The binder covered a mostly helical surface on its target, a YheC/YheD family protein from Paenibacillus, with a few loop and strand residues at the edge. This surface was largely oily, but charged side chains were set around and within it. The binder was a minibinder of 74 residues whose three helices supplied most of the contacts. Every binding outcome below was derived from interface scores on predicted structures, so structures and outcomes alike were computed, not measured.

Target sequence: MLTQAGEPFDIRVLMQKNDRGRWAMTGMAARIGTPDSITSNLHGGGRAVSVLPFLKREYDPERAERLMEQLHAYSERIPPLLEARHGRLMEVGLDYGIDREARMWLLEVNSKPGRTVFRQTGEREAAVKSVENPILYARYVLGRHLRRVSP

Starting design, the first reference: MDDELVAALLAFDPDDEEAIERAFEVLLEVFGDFSPGHRELLRRVLEVTLARTFGLDDEQFENLRRVARRVLSR

Modelled complex:
Amino acid sequence: MLTQAGEPFDIRVLMQKNDRGRWAMTGMAARIGTPDSITSNLHGGGRAVSVLPFLKREYDPERAERLMEQLHAYSERIPPLLEARHGRLMEVGLDYGIDREARMWLLEVNSKPGRTVFRQTGEREAAVKSVENPILYARYVLGRHLRRVSP
Amino acid sequence: MDDELVAALLAFDPDDEEAIERAFEVLLEVFGDFSPGHRELLRRVLEVTLARTFGLDDEQFENLRRVARRVLSR
Repeated sequence: MLTQAGEPFDIRVLMQKNDRGRWAMTGMAARIGTPDSITSNLHGGGRAVSVLPFLKREYDPERAERLMEQLHAYSERIPPLLEARHGRLMEVGLDYGIDREARMWLLEVNSKPGRTVFRQTGEREAAVKSVENPILYARYVLGRHLRRVSP
Repeated sequence: MDDELVAALLAFDPDDEEAIERAFEVLLEVFGDFSPGHRELLRRVLEVTLARTFGLDDEQFENLRRVARRVLSR
């Protein structure tokens, strides 16, 4: 949706299964596009920033904290619901919009989420987990499969 | 082990055969509990996982497969 300055933005949350096969939040970022863009797009000159400082700037500290709690709560509930409808998933990118009344909307679900956004926010742990978790999850699944079919 | 895995993944470049080769060498150590009879399955799992993680196109995927076969052939 739009910042106070009229820039389109969304909040990307990356949810991934970890080395134990459980959904966990890998990270989140506010993606800010140009004023002419319908959506935020890093390829088109957009930028990514840390979510909490961004929300404090765009709303207020109390609303920002409440929005963070909502981001966590929704992001934890959505991936299992998607699996119930669509079969096994390893990761999803969840794109949220927030309107000027601080109401949250799920804009898009991405099955092939990008990872470069976390380098731009400077969140090294998220950047590392974003590439590490798919590998460790693959090891987890393969190990279970081989134990089941091999003596 | 985690430090080497992270370094290899952060340096991964699907257009650089040396980077691909190093990534596979580290990944084989991480997955190293699997028997020789499962080498083909392991190769395919690693190829698909890397291709998905880094969003490879068809040409990059074929290059990845070629390098992976070389590495796993000893």

The oily part of the target surface included Val128, Val131, Ile135, Ala138, Leu142 and Leu146, with Arg139 and Glu132 among the charged residues. On the binder, Leu9, Leu27, Phe31 and Phe34 of helices 1 and 2 lay against this strip, joined by Leu41, Thr49 and Phe54 of helix 3. Asp33 formed a salt bridge with target Arg139, and the backbones of Val30 and Thr53 hydrogen-bonded to target Arg139 and Arg115.

## Variant 1: Asp33→Pro, Thr49→Val

With Asp33→Pro and Thr49→Val made together, the variant was much less likely to bind, by the model, and the reference was kept. Asp33, in helix 2, had paired with target Arg139, while Thr49, in helix 3, had packed against target Ile135 and Ala138. The variant had no dependable predicted placement, so its new contacts could not be read. Proline cannot carry the negative charge that Asp33 offered to arginine, which may have contributed, but the two substitutions were not separated.

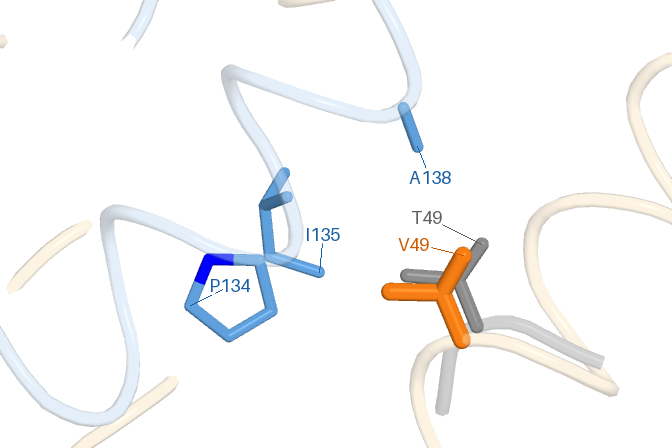
Close-up of Thr49→Val, with the old side chain in gray, the new one in orange and target residues Pro134, Ile135 and Ala138 in blue. In every panel, a dashed line is a polar contact in that particular model; the discussion ignores those that don't recur across predictions.

## Variant 2: Val30→Tyr, Phe34→Tyr, Thr49→Tyr

This variant carried three tyrosines, Val30→Tyr, Phe34→Tyr and Thr49→Tyr, and the model expected a large loss of affinity. The reference stayed in place. Val30 had made a backbone hydrogen bond to target Arg139, Phe34 had packed on target Leu142, Gly143 and Leu146, and Thr49 had sat against Ile135 and Ala138. None of these contacts could be traced in the variant, whose predicted position was unreliable. Crowding by the larger side chains at positions 30 and 49 is a plausible cause, though no single tyrosine can be blamed.

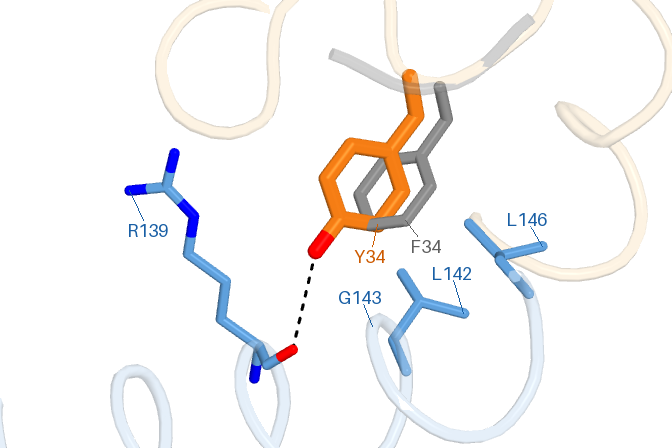
Close-up of Phe34→Tyr near target residues Arg139, Leu142, Gly143 and Leu146.

## Variant 3: Leu10→Met, Asp33→Pro

Leu10→Met was combined with Asp33→Pro, and the modelled interaction became stronger; the variant became the reference. In helix 1, Leu10 had made only marginal contact with the target, whereas Met10 packed on target Ala127 and Val128. Pro33 gave up the salt bridge with target Arg139 and made no lasting contact of its own, while neighboring Val30 now packed on that arginine. Methionine's long, flexible side chain probably suited the oily spot in helix 1's reach. The salt bridge was evidently not indispensable, but the share of each substitution remained unknown.

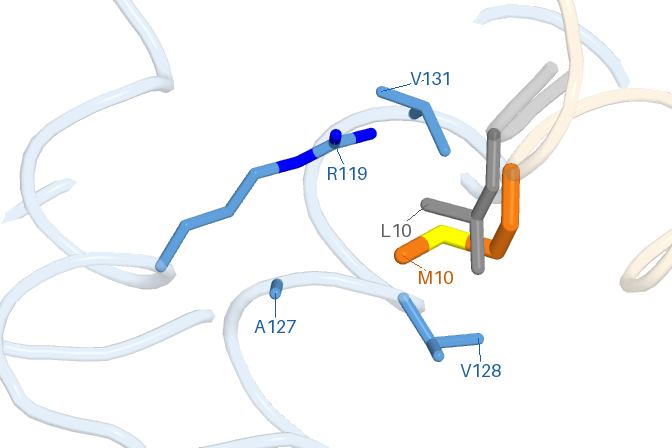
Close-up of Leu10→Met near target residues Arg119, Ala127, Val128 and Val131.

## Variant 4: Asp2→Asn, Phe31→Tyr, Phe54→Val

Asp2→Asn, Phe31→Tyr and Phe54→Val were introduced together, and binding was predicted to be far less likely. The reference was unchanged. Asp2, in the leading loop, had placed a negative charge near target Glu132. Phe31 had packed on target Ile135, Ala138, Arg139 and Leu142, and Phe54 on Val131. The model gave no trustworthy arrangement for the variant. A polar hydroxyl at position 31 and a smaller side chain at position 54 could both have weakened oily packing, but the combination does not show which mattered.

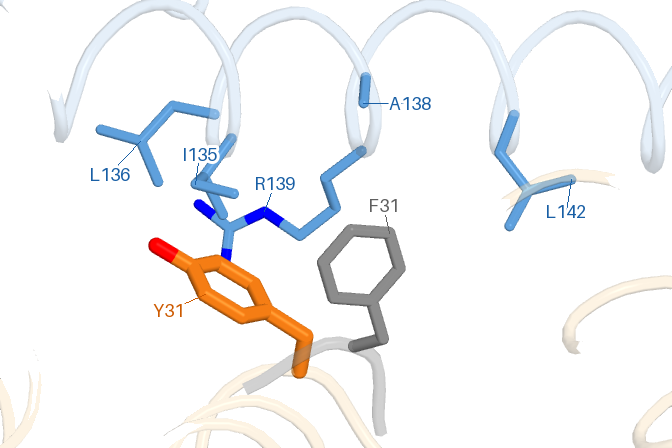
Close-up of Phe31→Tyr, with the variant laid onto the earlier design's pose, near target residues Ile135, Leu136, Ala138, Arg139 and Leu142.

## Variant 5: Met1→Ser, Asp2→Asn, Leu42→Ile

The substitutions were Met1→Ser, Asp2→Asn and Leu42→Ile. By the model, this variant was more likely to bind, and it became the reference. Position 1 touched nothing consistently before or after, and position 42, in helix 3, kept only a slight contact with target Leu142. At position 2, asparagine lay at the margin of target Glu132 without the like charge of aspartate. Relief of that repulsion may have helped, although the gain belonged to the set of three. Val30 lost its packing on target Arg139.

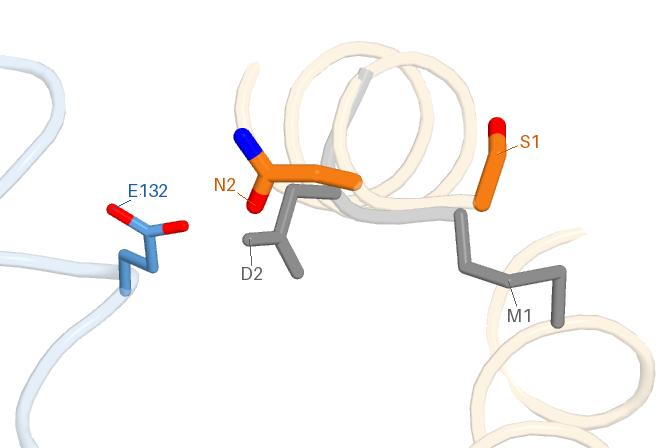
Close-up of Asp2→Asn and Met1→Ser near target residue Glu132.

## Variant 6: Leu50→Phe, Arg52→Lys

Leu50→Phe and Arg52→Lys, both in helix 3, were expected to reduce affinity sharply, so the reference was retained. Phe50 still packed on target Ile135, as Leu50 had. Arg52 had packed on target Met90, but Lys52 made only faint contacts with Glu91, Ser111 and Arg115. Lysine kept the positive charge but not arginine's broad, flat end, which may explain the weaker contact. Whether that loss or the bulkier Phe50 drove the result could not be decided.

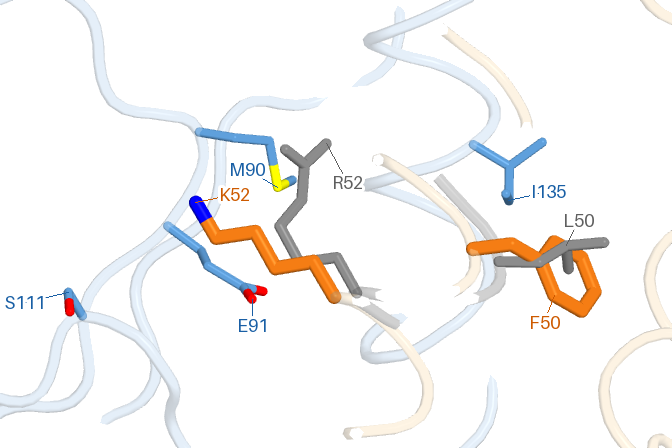
Close-up of Arg52→Lys and Leu50→Phe near target residues Met90, Glu91, Ser111 and Ile135.

## Variant 7: Leu28→Arg

For the single substitution Leu28→Arg, in helix 2, the model favored binding more than it had for the reference, which this variant replaced. Neither leucine nor arginine touched the target consistently at this position. Changes appeared elsewhere: binder Leu5 and Phe31 now packed on target Ile135, while Arg52 lost its packing on Met90. The added oily contacts may account for the gain, but the arginine's own contacts do not explain it.

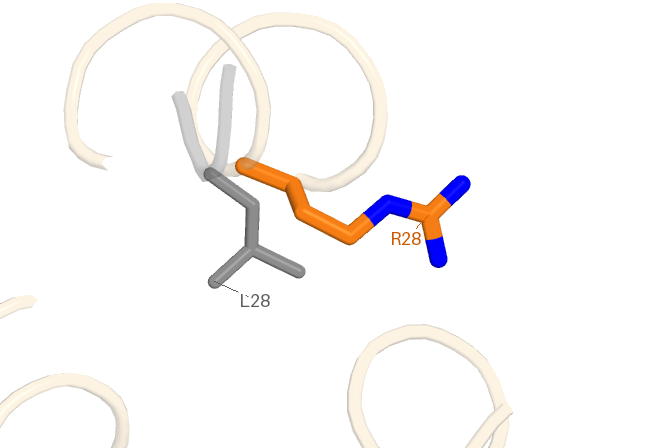
Close-up of Leu28→Arg, where no target residue is close enough to be drawn.

## Variant 8: His38→Asp, Asp57→Ser

Made together, His38→Asp and Asp57→Ser left the variant much less likely to bind, by the model, and the reference stood. His38, in the loop before helix 3, had packed on target Leu146, and Asp38 still did. Position 57, in a later loop, had no consistent target contact with either residue. A charged aspartate is a poor match for an oily leucine, but the contacts alone do not account for so large a drop.

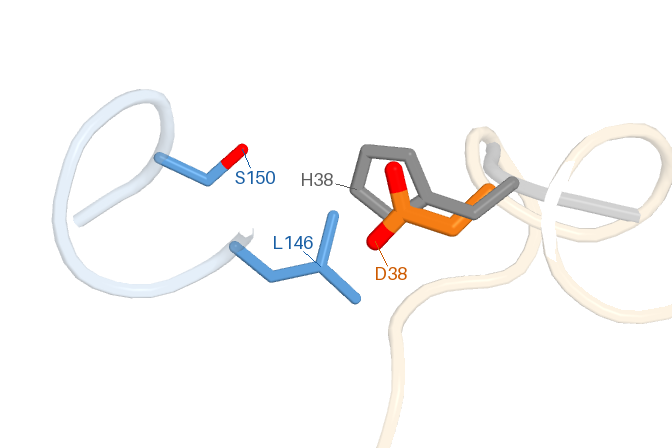
Close-up of His38→Asp near target residues Leu146 and Ser150.

## Variant 9: His38→Asp

His38→Asp was made alone, and the modelled interaction weakened, though less severely than in the previous variant. The reference was kept. Asp38 again packed on target Leu146, while Thr53 lost its packing on Pro134. The isolated result suggests that aspartate itself was unfavorable here, probably because its charge sat beside an oily side chain. It also implies that Asp57→Ser added to the earlier loss, for reasons the contacts do not reveal.

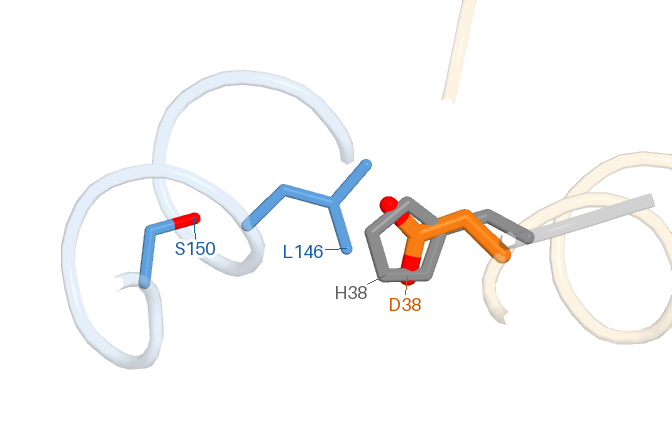
Close-up of His38→Asp, made alone, near target residues Leu146 and Ser150.

## Variant 10: Glu40→Asp

Glu40→Asp, in helix 3, left the predicted likelihood of binding essentially unchanged, and the reference was not replaced. Neither acid had a lasting contact with the target. Val30 exchanged its backbone hydrogen bond to target Arg139 for packing on the same residue. The near-neutral result fits a substitution that preserved charge away from the target.

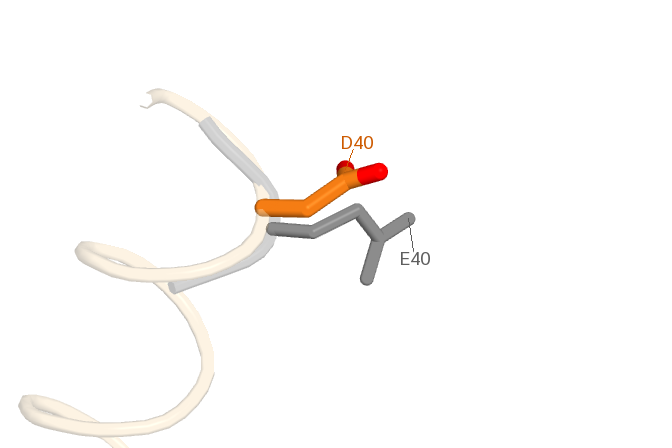
Close-up of Glu40→Asp, where no target residue is close enough to be drawn.

## Variant 11: His38→Asp, Thr49→Val

His38→Asp was paired with Thr49→Val, and a large fall in affinity was expected; the reference remained. Asp38 kept its contact with target Leu146. Val49 still packed on target Pro134 and Ile135 but no longer on Ala138. The binder also shifted, costing Leu9 its contact with Glu132 and Phe34 its contacts with Gly143 and Leu146. Since His38→Asp alone had done less harm, Thr49→Val probably added to the loss. Losing threonine's hydroxyl may have mattered, though the contacts do not prove it.

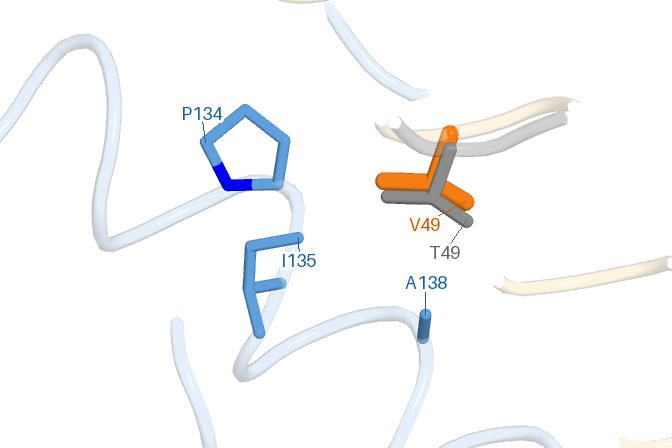
Close-up of Thr49→Val near target residues Pro134, Ile135 and Ala138.

## Variant 12: Leu9→Ile, Met10→Arg, Phe34→Ile

After Leu9→Ile, Met10→Arg and Phe34→Ile, the variant was far less likely to bind, by the model, than the reference, which was kept. Leu9 had packed on target Val131, Glu132 and Ile135, and Met10 on Ala127 and Val128. Phe34 had covered Arg139, Leu142, Gly143 and Leu146. The variant's placement was too uncertain to show what replaced these contacts. Arg10 would bring positive charge to an area that includes target Arg119 and Arg124, a likely handicap, but the three effects were not isolated.

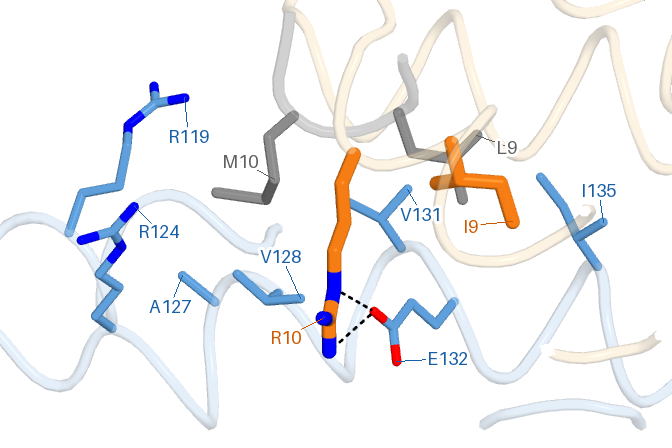
Close-up of Leu9→Ile and Met10→Arg near target residues Arg119, Arg124, Ala127, Val128, Val131, Glu132 and Ile135.

## Variant 13: His38→Gln, Thr49→Trp

His38→Gln and Thr49→Trp together gave a much weaker modelled interaction, and the reference did not change. His38 had packed on target Leu146, and Thr49 on Pro134, Ile135 and Ala138. No reliable pose emerged for the variant. Tryptophan is far larger than threonine and may not have fitted between the helices, but the contribution of glutamine was not tested separately.

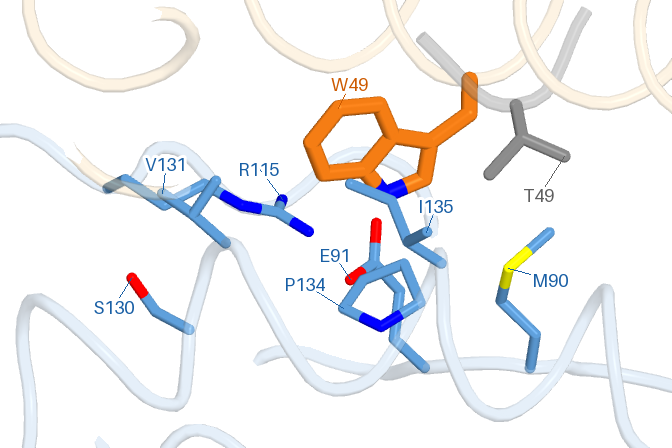
Close-up of Thr49→Trp near target residues Met90, Glu91, Arg115, Ser130, Val131, Pro134 and Ile135.

## Variant 14: Leu9→Phe, Met10→Gln, Leu41→Trp

Leu9→Phe, Met10→Gln and Leu41→Trp were combined, and affinity was expected to drop heavily. The reference was retained. Leu9 and Met10 had supplied helix 1's packing on the target, from Ala127 to Ile135, and Leu41 had packed on Leu142. The variant could not be placed with confidence. Two larger aromatic side chains and a polar glutamine probably disturbed a close oily fit, with their separate shares unknown.

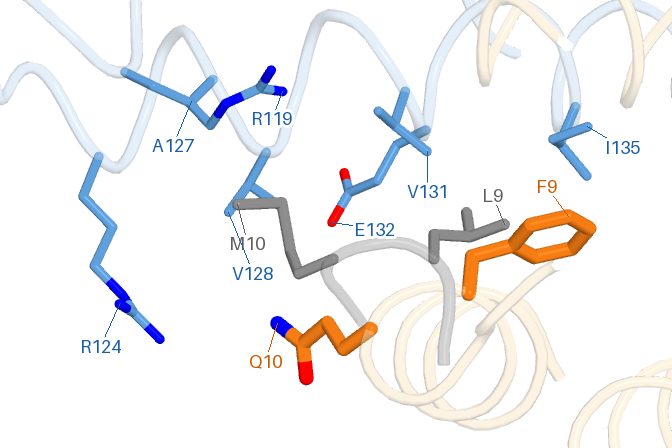
Close-up of Leu9→Phe and Met10→Gln near target residues Arg119, Arg124, Ala127, Val128, Val131, Glu132 and Ile135.

## Variant 15: Glu21→Arg, Gly37→Ala, His38→Asp

With Glu21→Arg, Gly37→Ala and His38→Asp in place, the variant was less likely to bind, by the model, and the reference was kept. Positions 21 and 37 had no steady target contact before or after, and Asp38 still packed on target Leu146. Val30 gained packing on Arg139, but Leu9 lost Glu132, and Phe34 lost Gly143 and Leu146. Asp38 probably contributed, as it had been unfavorable alone; the other two substitutions brought no evident rescue.

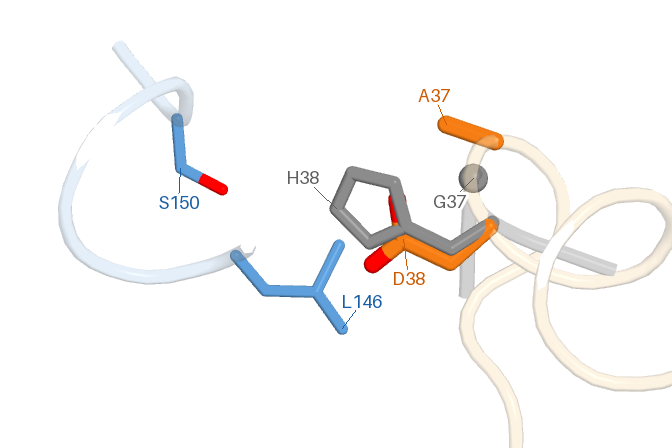
Close-up of His38→Asp and Gly37→Ala near target residues Leu146 and Ser150.

## Variant 16: Pro33→Ser, Leu50→Tyr, Arg52→Tyr

Pro33→Ser, Leu50→Tyr and Arg52→Tyr were predicted to make binding far less likely, leaving the reference unchanged. All three original residues had made only light contact: Pro33 with target Arg139, Leu50 with Ile135, and Arg52 with Glu91 and Arg115. The variant's position was not predicted reliably. Tyr52 removed a positive charge near target Glu91, a possible cost, but those light contacts do not explain the size of the loss.

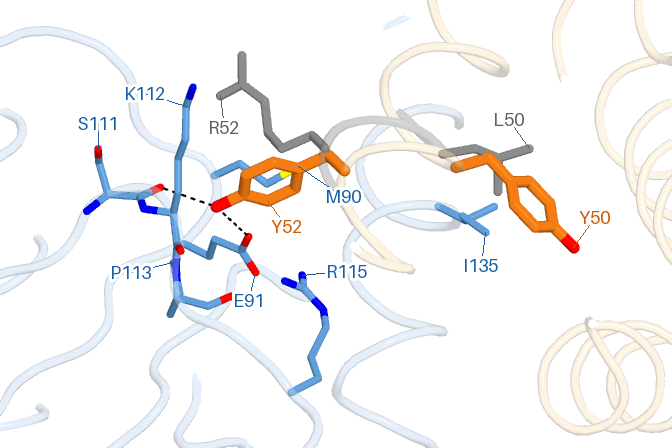
Close-up of Arg52→Tyr and Leu50→Tyr near target residues Met90, Glu91, Ser111, Lys112, Pro113, Arg115 and Ile135.

## Variant 17: Val48→Pro

Val48→Pro, a single substitution within helix 3, was expected to reduce affinity greatly, and the reference was kept. Val48 had no consistent contact with the target, so the loss did not begin with a missing side-chain contact. The variant lacked a dependable pose. Proline commonly disrupts the interior of a helix, and helix 3 carried Leu41, Thr49, Thr53 and Phe54 to the target, so damage to that support is the likely reason.

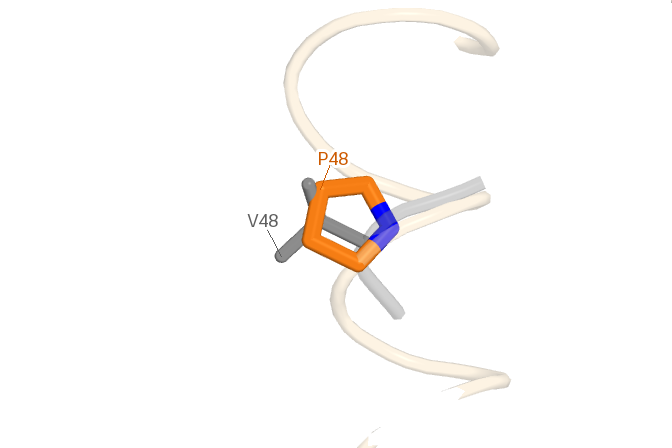
Close-up of Val48→Pro, with the variant laid onto the earlier design's pose and no target residue close enough to be drawn.

## Final design

The best design was the one from Variant 7, carrying Met1→Ser, Asp2→Asn, Leu10→Met, Leu28→Arg, Asp33→Pro and Leu42→Ile. By the model, it was far more likely to bind than the starting design, and its predicted interface was confident.

Final sequence: SNDELVAALMAFDPDDEEAIERAFEVLREVFGPFSPGHRELIRRVLEVTLARTFGLDDEQFENLRRVARRVLSR

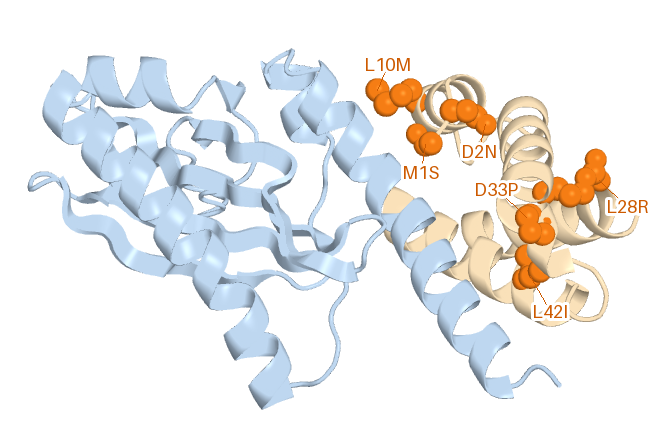
The whole final complex, with the target in pale blue, the binder in pale orange and the side chains that differ from the start as orange spheres.

## What this target wants from a binder

The predictions favor an oily face that follows the target's helical strip. Leu9 and Met10 covered Ala127 to Ile135, while Phe31, Phe34 and Leu41 covered the stretch from Ile135 to Leu146. Replacements at these five positions all accompanied large predicted losses, but always in combinations, so keeping the originals is the cautious choice. Leu10→Met was part of a gain.

Position 49 favored a small threonine: valine, tyrosine and tryptophan all appeared in much weaker variants, with the evidence against valine the clearest. At position 38, histidine was preferred to aspartate beside target Leu146; glutamine remained unresolved. Arginine at position 52 is worth keeping provisionally, since lysine and tyrosine appeared only in poor combinations.

The salt bridge to target Arg139 was dispensable in the improved designs, and avoiding negative charge near target Glu132 may help. Residues that do not touch the target still matter: Leu28→Arg was favorable, whereas proline inside helix 3 is best avoided.